How changes in an antibody alter its predicted fit to a cupin domain

The target is a cupin type-2 domain-containing protein from candidate division MSBL1, and its sequence is: MTNENDWIKGEGYRKKVLYDEGDLSSEGVRIQYVEVDAGDRVSPHYHKAQTEVYNVQRGKAILGIDDVDYEVEKGDTLICKSGQVHYVINDFSEKFRLLVVKTNYKEGDSYWEVE

The binder is an antibody Fv, a heavy-chain and a light-chain variable domain, and it starts as: VH: EVQLVESGGGLVQPGGSLRLSCAASGFTVRTAYMHWVRKAPGKGLEWVARIFPRFGITRYADSVKGRFTISADTSKNTAYLQMNSLRAEDTAVYYCSRPGGKTPFLLGYWGQGTLVTVSS VL: DIQMTQSPSSLSASVGDRVTITCRASQDIDDDLAWYQEKPGKAPKLLIYSADTLESGVPSRFSGSRSGTDFTLTISSLQPEDFATYYCQQYDSPRITFGQGTKVEIK

Predicted starting complex, target first:
């Protein structure tokens, strides 16, 4: 149940908010999809407050968390706690899709490796 | 156990070049942030450069940009600082450091340092 | 860049004294402030992070506090091994910066 007009582009990915704080009647909680096309990458970044739980919905990727590269595929579940550097590398042949559950969600809580 | 060992310091003339090494153990340099920080005589600590080897991302302090190059050889688990066009004000003890795991910028682990002296 | 103004630049104190060192950030840095101890010939050692959280193995006589953009390191009862230079560091920005240091000397 996805609507193409609801996708928001980022650098190397796109995201679709499925449910936000209002929908969930809970502050700091958000559920979204993140997609990374074949050949695309999401640069290292971290959150100061947010914790993210990932479930792989489609495809394969390298999901880096801190100093560990995880090769993930459909059905895998991982957690990225606040402060942990994470990234995605899709050097595989199809689109990679994550279901992402955020806790302690705060707008603007993504810190990227930019000057 | 995380360990960082700097080497390659010494005496060099202004305009010269020197390469520092930071041999790491207890973690994999490829997927870690690595930093260089220096302390000049009579002065405080100054951040110099940072690398994230997995993505090849580098950043430099303005005071060294264009003259210094940070790099890593992941097969040797070692970071480097290539210092060119050296000036007297580059005289310092150079420390290699990595984050302690909270954020990429809280420096929890430090080497013992290597002295660079730039003098005629 | 975020400027860290540290004071005093040096102080003299006796064993048992309460020592206070301050650090002011040029802008809001939340609680993203660390304190380091540097002794001659040794690497800097992390004492406090998140403004007031003691690093494991650091004696309880060390403490940190925050009021807005002003941060304080306190040594409640100075010991002979506490002679060192102390630095604050902000890590709110990827371009990390340090204070200029405070040298603590025995009277």
């Amino acid at each position: 149940m996805t609507n193409e007009n609801d996708w928001i582009k980022g650098e190397g990915y796109r995201k679709k908010v499925l449910y936000d704080e209002g929908d969930l009647s809970s502050e700091g909680v958000r559920i979204q999809y993140v997609e990374v096309d074949a050949g695309d990458r999401v640069s290292p970044h971290y959150h100061k407050a947010q914790t993210e739980v990932y479930n792989v919905q489609r495809g394969k990727a390298i999901l880096g968390i801190d100093d560990v590269d995880y090769e993930v595929e459909k059905g895998d579940t991982l957690i990225c706690k606040s402060g942990q550097v994470h990234y995605v590398i899709n050097d595989f042949s199809e689109k990679f899709r994550l279901l992402v559950v955020k806790t302690n969600y705060k707008e603007g809580d993504s810190y990227w490796e930019v000057e | 156990e995380v360990q960082l060992v700097e080497s390659g310091g010494g005496l060099v003339q202004p305009g010269g070049s020197l390469r520092l090494s930071c041999a790491a153990s207890g973690f994999t340099v490829r997927t870690a942030y690595m930093h260089w920080v220096r302390k000049a005589p009579g002065k405080g600590l100054e951040w110099v450069a940072r690398i994230f080897p997995r993505f090849g991302i580098t950043r430099y302090a303005d005071s060294v940009k264009g003259r210094f190059t940070i790099s890593a050889d992941t097969s040797k688990n070692t970071a480097y600082l290539q210092m060119n066009s050296l000036r007297a004000e580059d005289t310092a003890v150079y420390y290699c450091s990595r984050p302690g795991g909270k954020t990429p910028f809280l420096l929890g682990y430090w080497g013992q340092g290597t002295l660079v002296t730039v003098s005629s | 860049d975020i400027q860290m103004t540290q004071s005093p630049s040096s102080l003299s104190a006796s064993v048992g004294d309460r020592v206070t060192i301050t650090c002011r950030a040029s802008q809001d840095i939340d609680d993203d402030l660390a304190w380091y101890q540097e002794k001659p010939g040794k690497a800097p050692k992390l004492l406090i992070y998140s403004a007031d959280t003691l690093e494991s193995g650091v004696p309880s006589r060390f403490s940190g506090s925050r009021s807005g953009t002003d941060f304080t390191l306190t040594i409640s009862s100075l010991q002979p091994e506490d002679f060192a230079t102390y630095y604050c560091q902000q890590y709110d920005s990827p371009r990390i910066t340090f204070g200029q240091g405070t040298k603590v000397e025995i009277k």

Residues are numbered sequentially along each chain, not by an antibody numbering scheme. Every structure and every outcome here is computed, and none has been checked by measurement.

The site on the target mixes charge with non-polar surface. Asp67, Asp69 and Glu113 are acidic, Arg41 and Lys48 are basic, and Pro44, Tyr46, Val85, Tyr87 and Ile89 offer surface for packing. In the starting model the heavy chain does most of the work. Its Arg30 and Arg54 form salt bridges with target Asp69, and its Arg50 and Arg59 do so with target Glu113. Heavy-chain Phe52 and Phe55 pack around target Pro44 and Tyr87. On the light chain, Asp32 and Asp92 form salt bridges with target Lys48.

Each variant below is compared with the template, meaning the best design so far. A variant predicted to be better becomes the new template; otherwise the template stays.

The first variant has aspartate in place of Pro104, in heavy-chain CDR-H3. We would like to know whether it should be considered a downgrade from the template.

Result: Yes, a downgrade, and a large one by prediction. The template stays. Pro104 packs on target Tyr46 and Val85. The model cannot place Asp104 reliably, so its new contacts cannot be read. A likely reason is that a charged side chain suits this largely non-polar spot poorly.

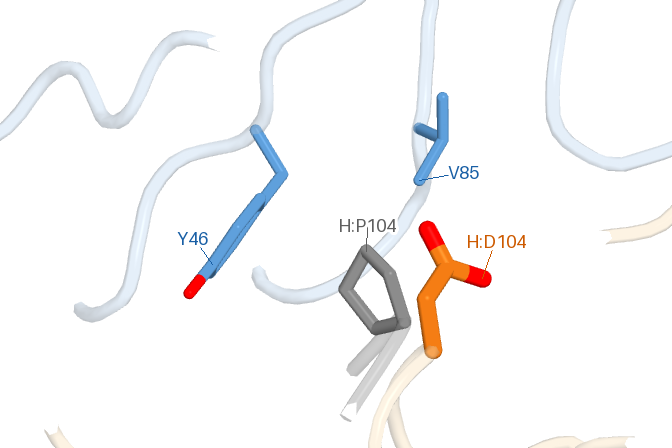
Aspartate (orange) in place of heavy-chain Pro104 (gray), laid onto the earlier design's pose, with target Tyr46 and Val85 in blue. Each close-up shows one of several predicted models, with close polar atoms joined by dashes; only those that persist from model to model count as bonds in the text.

Next comes glutamine in place of Gly101, also in heavy-chain CDR-H3. Is this variant an improvement over the template for binding the target?

Result: No, it is predicted to be on par, and the template stays. Gly101 only grazes target Gly83, and Gln101 makes no lasting contact. With so little touching the target before or after, a level result is unsurprising.

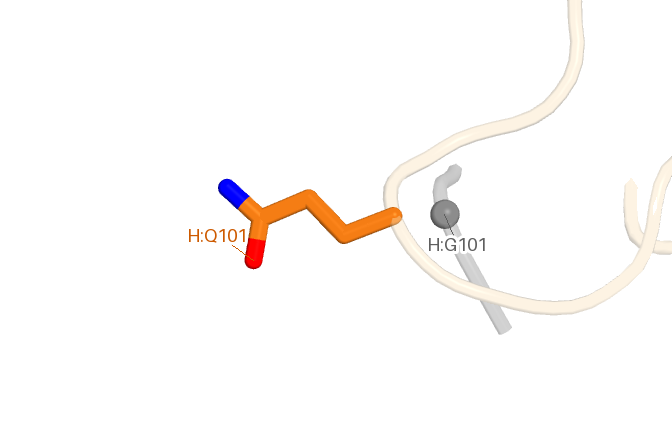
Glutamine in place of heavy-chain Gly101, with no target residue close enough to be drawn.

Now tyrosine in place of Phe52, in heavy-chain CDR-H2. Claim: this variant and the template bind the target about equally. True or false?

Result: False; the variant is predicted to bind far worse, and the template stays. Phe52 packs on target Pro44 and Tyr87. Tyr52 has no dependable modelled position, so what replaces that packing is unknown. The two side chains differ by one hydroxyl, which suggests that added polarity is unwelcome here.

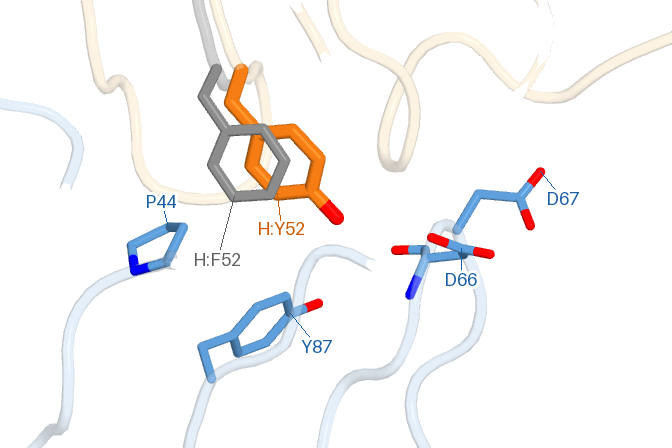
Tyrosine in place of heavy-chain Phe52, laid onto the earlier design's pose, with target Pro44, Asp66, Asp67 and Tyr87.

The next variant has glycine in place of Thr103, in heavy-chain CDR-H3. Should it be considered a downgrade from the template?

Result: No, an upgrade, and a large one by prediction. Gly103 is carried forward in the new template. Thr103 packs on target Tyr46; Gly103 gives that up, and its backbone hydrogen-bonds with the backbone of target Gly83. Glycine's small size may let the two chains come close enough for this.

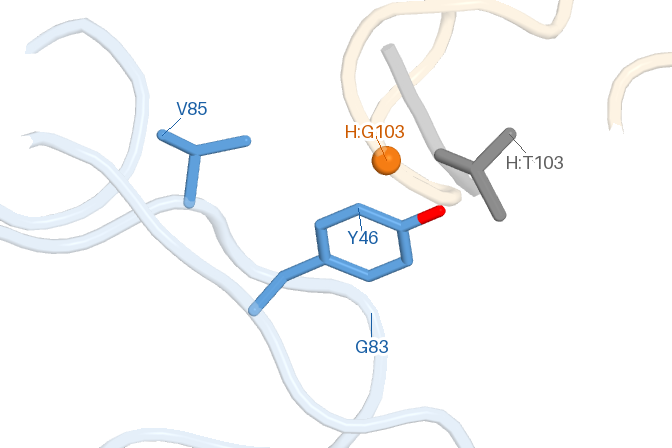
Glycine in place of heavy-chain Thr103, with target Tyr46, Gly83 and Val85.

With Gly103 in place, tyrosine in place of Phe52 is tried again. Is this variant an improvement over the template?

Result: No, it's a step backward by prediction, though a smaller one than on the starting design. The template stays. Tyr52 still packs on target Pro44 but meets Val85 instead of Tyr87. Nearby, heavy-chain Arg54 stops packing on target Ile89, and Phe55 stops packing on Arg41. The added hydroxyl again seems a poor match for this spot.

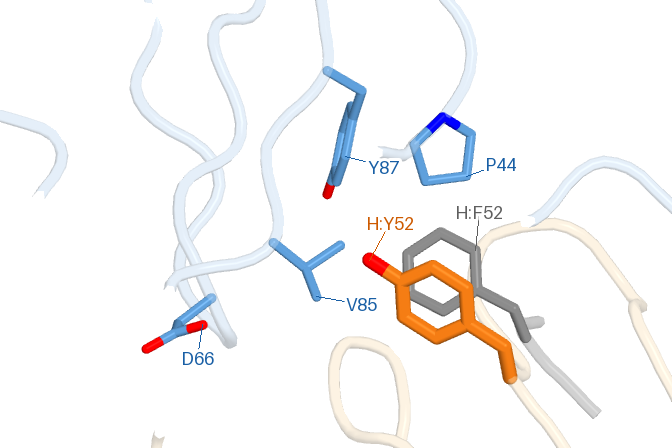
Tyrosine in place of heavy-chain Phe52, with target Pro44, Asp66, Val85 and Tyr87.

Position 103 returns with arginine in place of Gly103. Claim: this variant and the template bind the target about equally. True or false?

Result: True, about equally, by prediction, and the template stays. Arg103 loses the backbone bond to target Gly83 but packs on Tyr46 and Lys48. Heavy-chain Tyr33 also gains a hydrogen bond to target Glu113. These gains may be offset by placing a positive charge near Lys48, which is positive too.

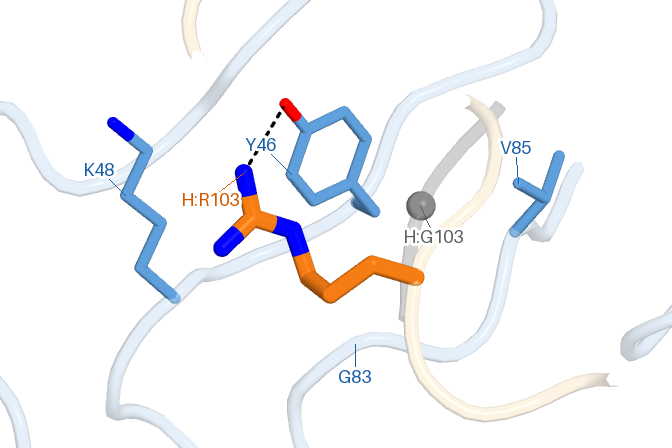
Arginine in place of heavy-chain Gly103, with target Tyr46, Lys48, Gly83 and Val85.

The next change is tyrosine in place of Phe105, in heavy-chain CDR-H3. Should this variant be considered a downgrade from the template?

Result: No, an upgrade by prediction, and Tyr105 joins the template. The contacts explain little of it. Phe105 lightly touches target Tyr46 and Glu113, and Tyr105 adds only a light touch on Trp112. Heavy-chain Tyr33 gains a hydrogen bond to Glu113, but the same bond appears in the arginine variant at 103, which was merely level.

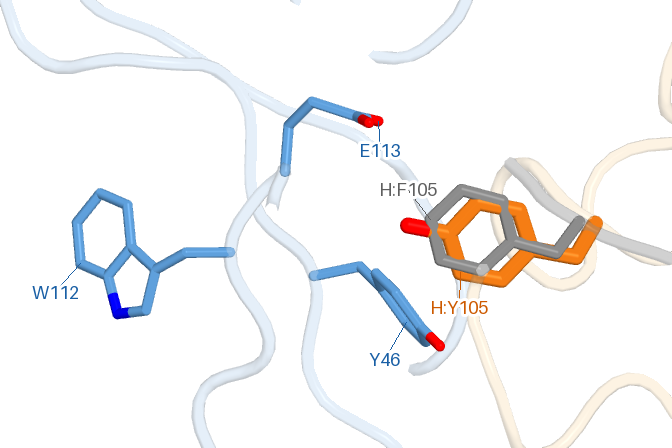
Tyrosine in place of heavy-chain Phe105, with target Tyr46, Trp112 and Glu113.

Four changes now come together: on the heavy chain, lysine in place of Phe27 (CDR-H1), and asparagine in place of Arg54 and tyrosine in place of Arg59 (both CDR-H2); on the light chain, glutamine in place of Asp32 (CDR-L1). Is this variant an improvement over the template?

Result: No, it's a large step backward by prediction, and the template stays. Lys27 gains a salt bridge with target Asp67. Against that, the salt bridges from Arg54 to Asp69, Arg59 to Glu113 and light-chain Asp32 to Lys48 all go. Asn54 hydrogen-bonds to Tyr87, Tyr59 packs on Glu115 and Gln32 packs on Lys48. The net loss of paired charges is a plausible cause, but the four effects cannot be separated.

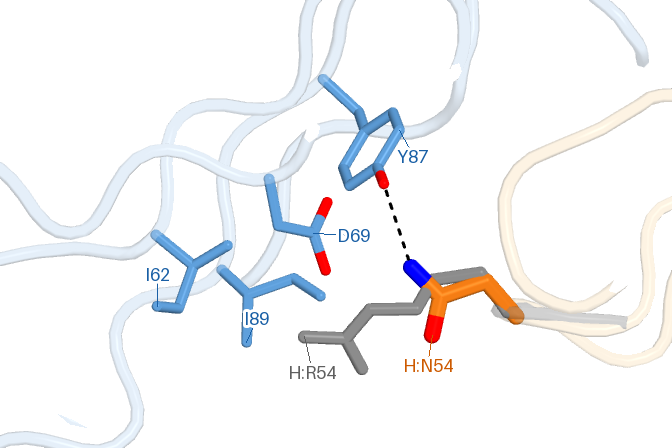
Asparagine in place of heavy-chain Arg54, with target Ile62, Asp69, Tyr87 and Ile89.

Next, aspartate in place of Gly56, in heavy-chain CDR-H2. Claim: this variant and the template bind the target about equally. True or false?

Result: True, about equally, by prediction, and the template stays. Neither residue holds a steady contact with the target, so the change has little to disturb.

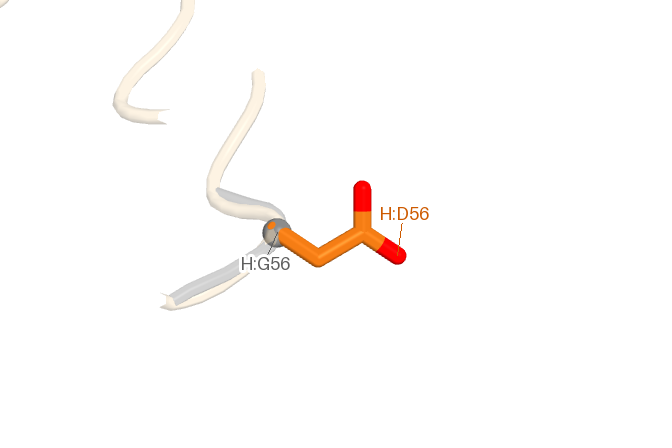
Aspartate in place of heavy-chain Gly56, with no target residue close enough to be drawn.

Another group of four follows, all on the heavy chain: phenylalanine in place of Tyr33 (CDR-H1), valine in place of Arg54 and methionine in place of Ile57 (CDR-H2), and threonine in place of Gly103 (CDR-H3). Should this variant be considered a downgrade from the template?

Result: Yes, a large downgrade by prediction, and the template stays. In the template, Tyr33 hydrogen-bonds to target Glu113, Arg54 forms a salt bridge with Asp69, Ile57 packs on Pro44 and Glu113, and Gly103 bonds to the backbone of Gly83. None of the four replacements is placed with confidence. Phe33 and Val54 cannot offer the polar group and the charge they replace, which may contribute, but no single change can be blamed.

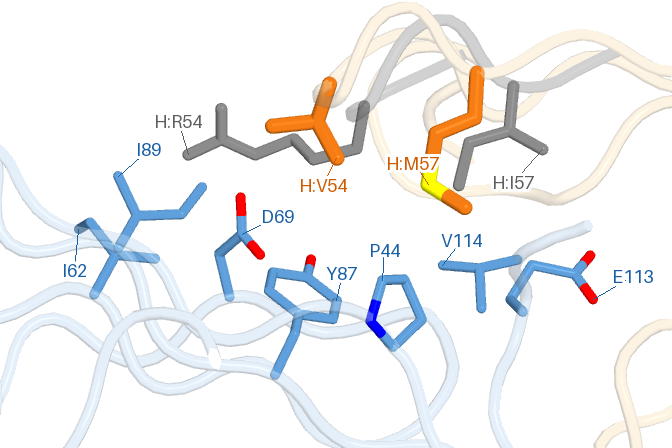
Valine in place of heavy-chain Arg54 and methionine in place of heavy-chain Ile57, with target Pro44, Ile62, Asp69, Tyr87, Ile89, Glu113 and Val114.

Now leucine in place of Phe52 (CDR-H2), proline in place of Gly101 and leucine in place of Tyr105 (both CDR-H3) on the heavy chain, with asparagine in place of Asp32 (CDR-L1) on the light chain. Is this variant an improvement over the template?

Result: No, it's a large step backward by prediction, and the template stays. Leu52 keeps target Pro44 but loses Tyr87, perhaps because it lacks an aromatic ring. Light-chain Asn32 swaps a salt bridge with Lys48 for a hydrogen bond and packing. Pro101 and Leu105 make only light contacts, as their predecessors do. The share of each change is unknown.

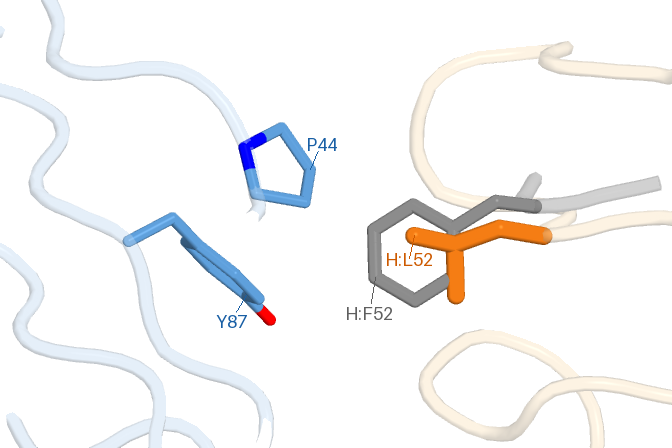
Leucine in place of heavy-chain Phe52, with target Pro44 and Tyr87.

A single change follows: serine in place of Ala32, in heavy-chain CDR-H1. Claim: this variant and the template bind the target about equally. True or false?

Result: True, about equally, by prediction, and the template stays. Both residues make only a light touch on target Asp67, which fits a small change in side chain having a small effect.

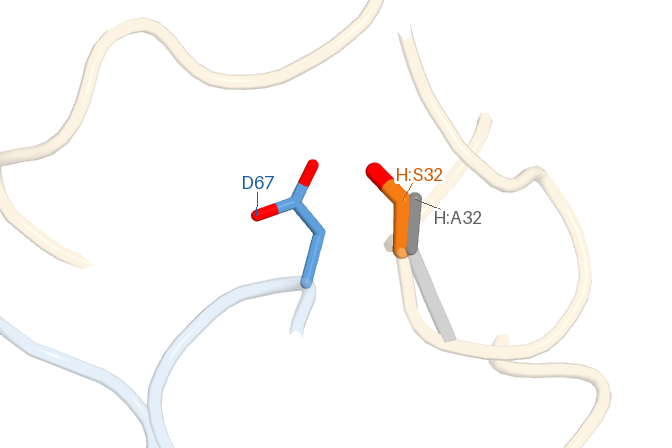
Serine in place of heavy-chain Ala32, with target Asp67.

The same serine in place of Ala32 now comes with leucine in place of Lys102 (CDR-H3) on the heavy chain, and with glycine in place of Asp30 (CDR-L1) and glutamine in place of Pro94 (CDR-L3) on the light chain. Should this variant be considered a downgrade from the template?

Result: No, an upgrade by prediction, and all four changes enter the template. The clearest new contact is from light-chain Gln94, whose side chain hydrogen-bonds to the backbone of target Val114 and packs on it; Pro94 only brushes that residue. Glutamine's polar side chain may help, but it was never tested alone. Leu102 touches Tyr46 and Gly83 lightly, Gly30 has no steady contact, and heavy-chain Ile57 stops packing on Glu113.

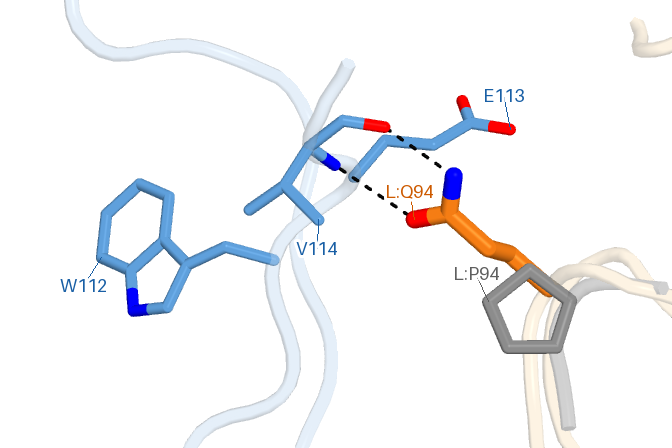
Glutamine in place of light-chain Pro94, with target Trp112, Glu113 and Val114.

On this template, tyrosine in place of heavy-chain Phe52 is tried once more. Is this variant an improvement over the template?

Result: No, it's a step backward by prediction, and the template stays. Tyr52 now packs on both target Pro44 and Tyr87, as Phe52 does. The losses are nearby: heavy-chain Tyr33 stops packing on Glu113, and Arg54 on Ile89. An extra polar group in a mostly non-polar spot remains a reasonable explanation.

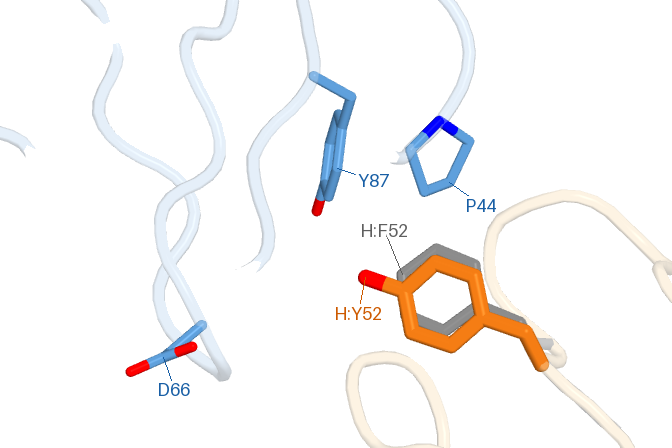
Tyrosine in place of heavy-chain Phe52, with target Pro44, Asp66 and Tyr87.

The next variant carries four heavy-chain changes: asparagine in place of Thr31 and threonine in place of Tyr33 (CDR-H1), and phenylalanine in place of Leu102 and arginine in place of Tyr105 (CDR-H3). Claim: this variant and the template bind the target about equally. True or false?

Result: False; the variant is predicted to bind far worse, and the template stays. Asn31 gains hydrogen bonds to target Asp69 and Tyr87 but loses the one to the backbone of Asp67. Arg105 gains a salt bridge with Glu113 but gives up packing on Tyr46. Thr33 loses both the hydrogen bond and the packing that Tyr33 has on Glu113, perhaps because it is smaller and has no ring. The changes were not tested apart.

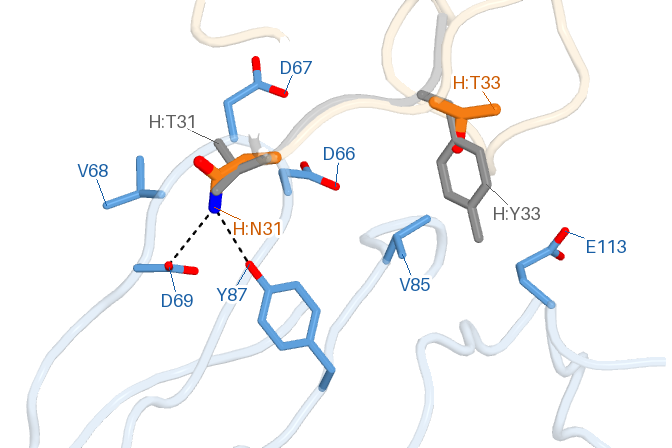
Asparagine in place of heavy-chain Thr31 and threonine in place of heavy-chain Tyr33, with target Asp66, Asp67, Val68, Asp69, Val85, Tyr87 and Glu113.

The template now standing is the overall best, predicted to bind far better than the starting design. It carries Ser32, Leu102, Gly103 and Tyr105 on the heavy chain, and Gly30 and Gln94 on the light chain: VH: EVQLVESGGGLVQPGGSLRLSCAASGFTVRTSYMHWVRKAPGKGLEWVARIFPRFGITRYADSVKGRFTISADTSKNTAYLQMNSLRAEDTAVYYCSRPGGLGPYLLGYWGQGTLVTVSS VL: DIQMTQSPSSLSASVGDRVTITCRASQDIGDDLAWYQEKPGKAPKLLIYSADTLESGVPSRFSGSRSGTDFTLTISSLQPEDFATYYCQQYDSQRITFGQGTKVEIK

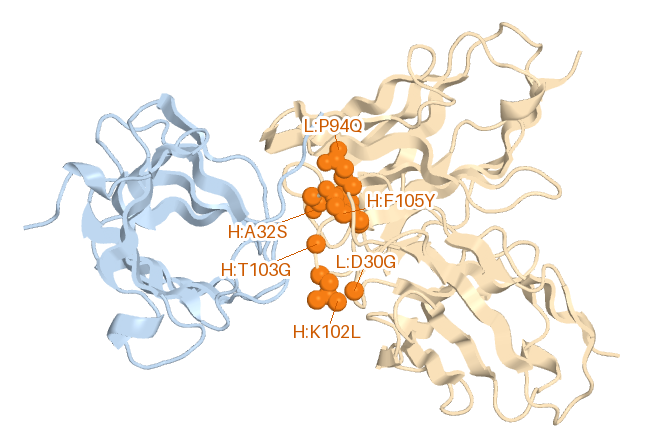
The whole final complex, with the target in pale blue, the binder in pale orange and the side chains that differ from the start as orange spheres.

What does this target want from a binder? The predictions most clearly favor phenylalanine at heavy-chain 52, against target Pro44 and Tyr87: tyrosine is worse on three templates, and leucine fails within a group. They also favor a non-polar residue at heavy-chain 104, beside Tyr46 and Val85, where aspartate does badly. At heavy-chain 103, glycine is far better than threonine, yet arginine equals it, so the backbone bond to Gly83 is not essential. Tyrosine is favored over phenylalanine at heavy-chain 105, for reasons the contacts leave open.

Other lessons rest on grouped changes and are less certain. It seems wise to keep positive charge at heavy-chain 54 and 59, facing Asp69 and Glu113, negative charge at light-chain 32, facing Lys48, and tyrosine at heavy-chain 33, near Glu113. Glutamine at light-chain 94 looks promising beside Val114. Heavy-chain 32, 56 and 101 tolerate the single changes tried, so they offer freedom but little predicted gain. Above all, avoid placing charge or extra polarity against the non-polar patches, and avoid giving up several charged pairs at once.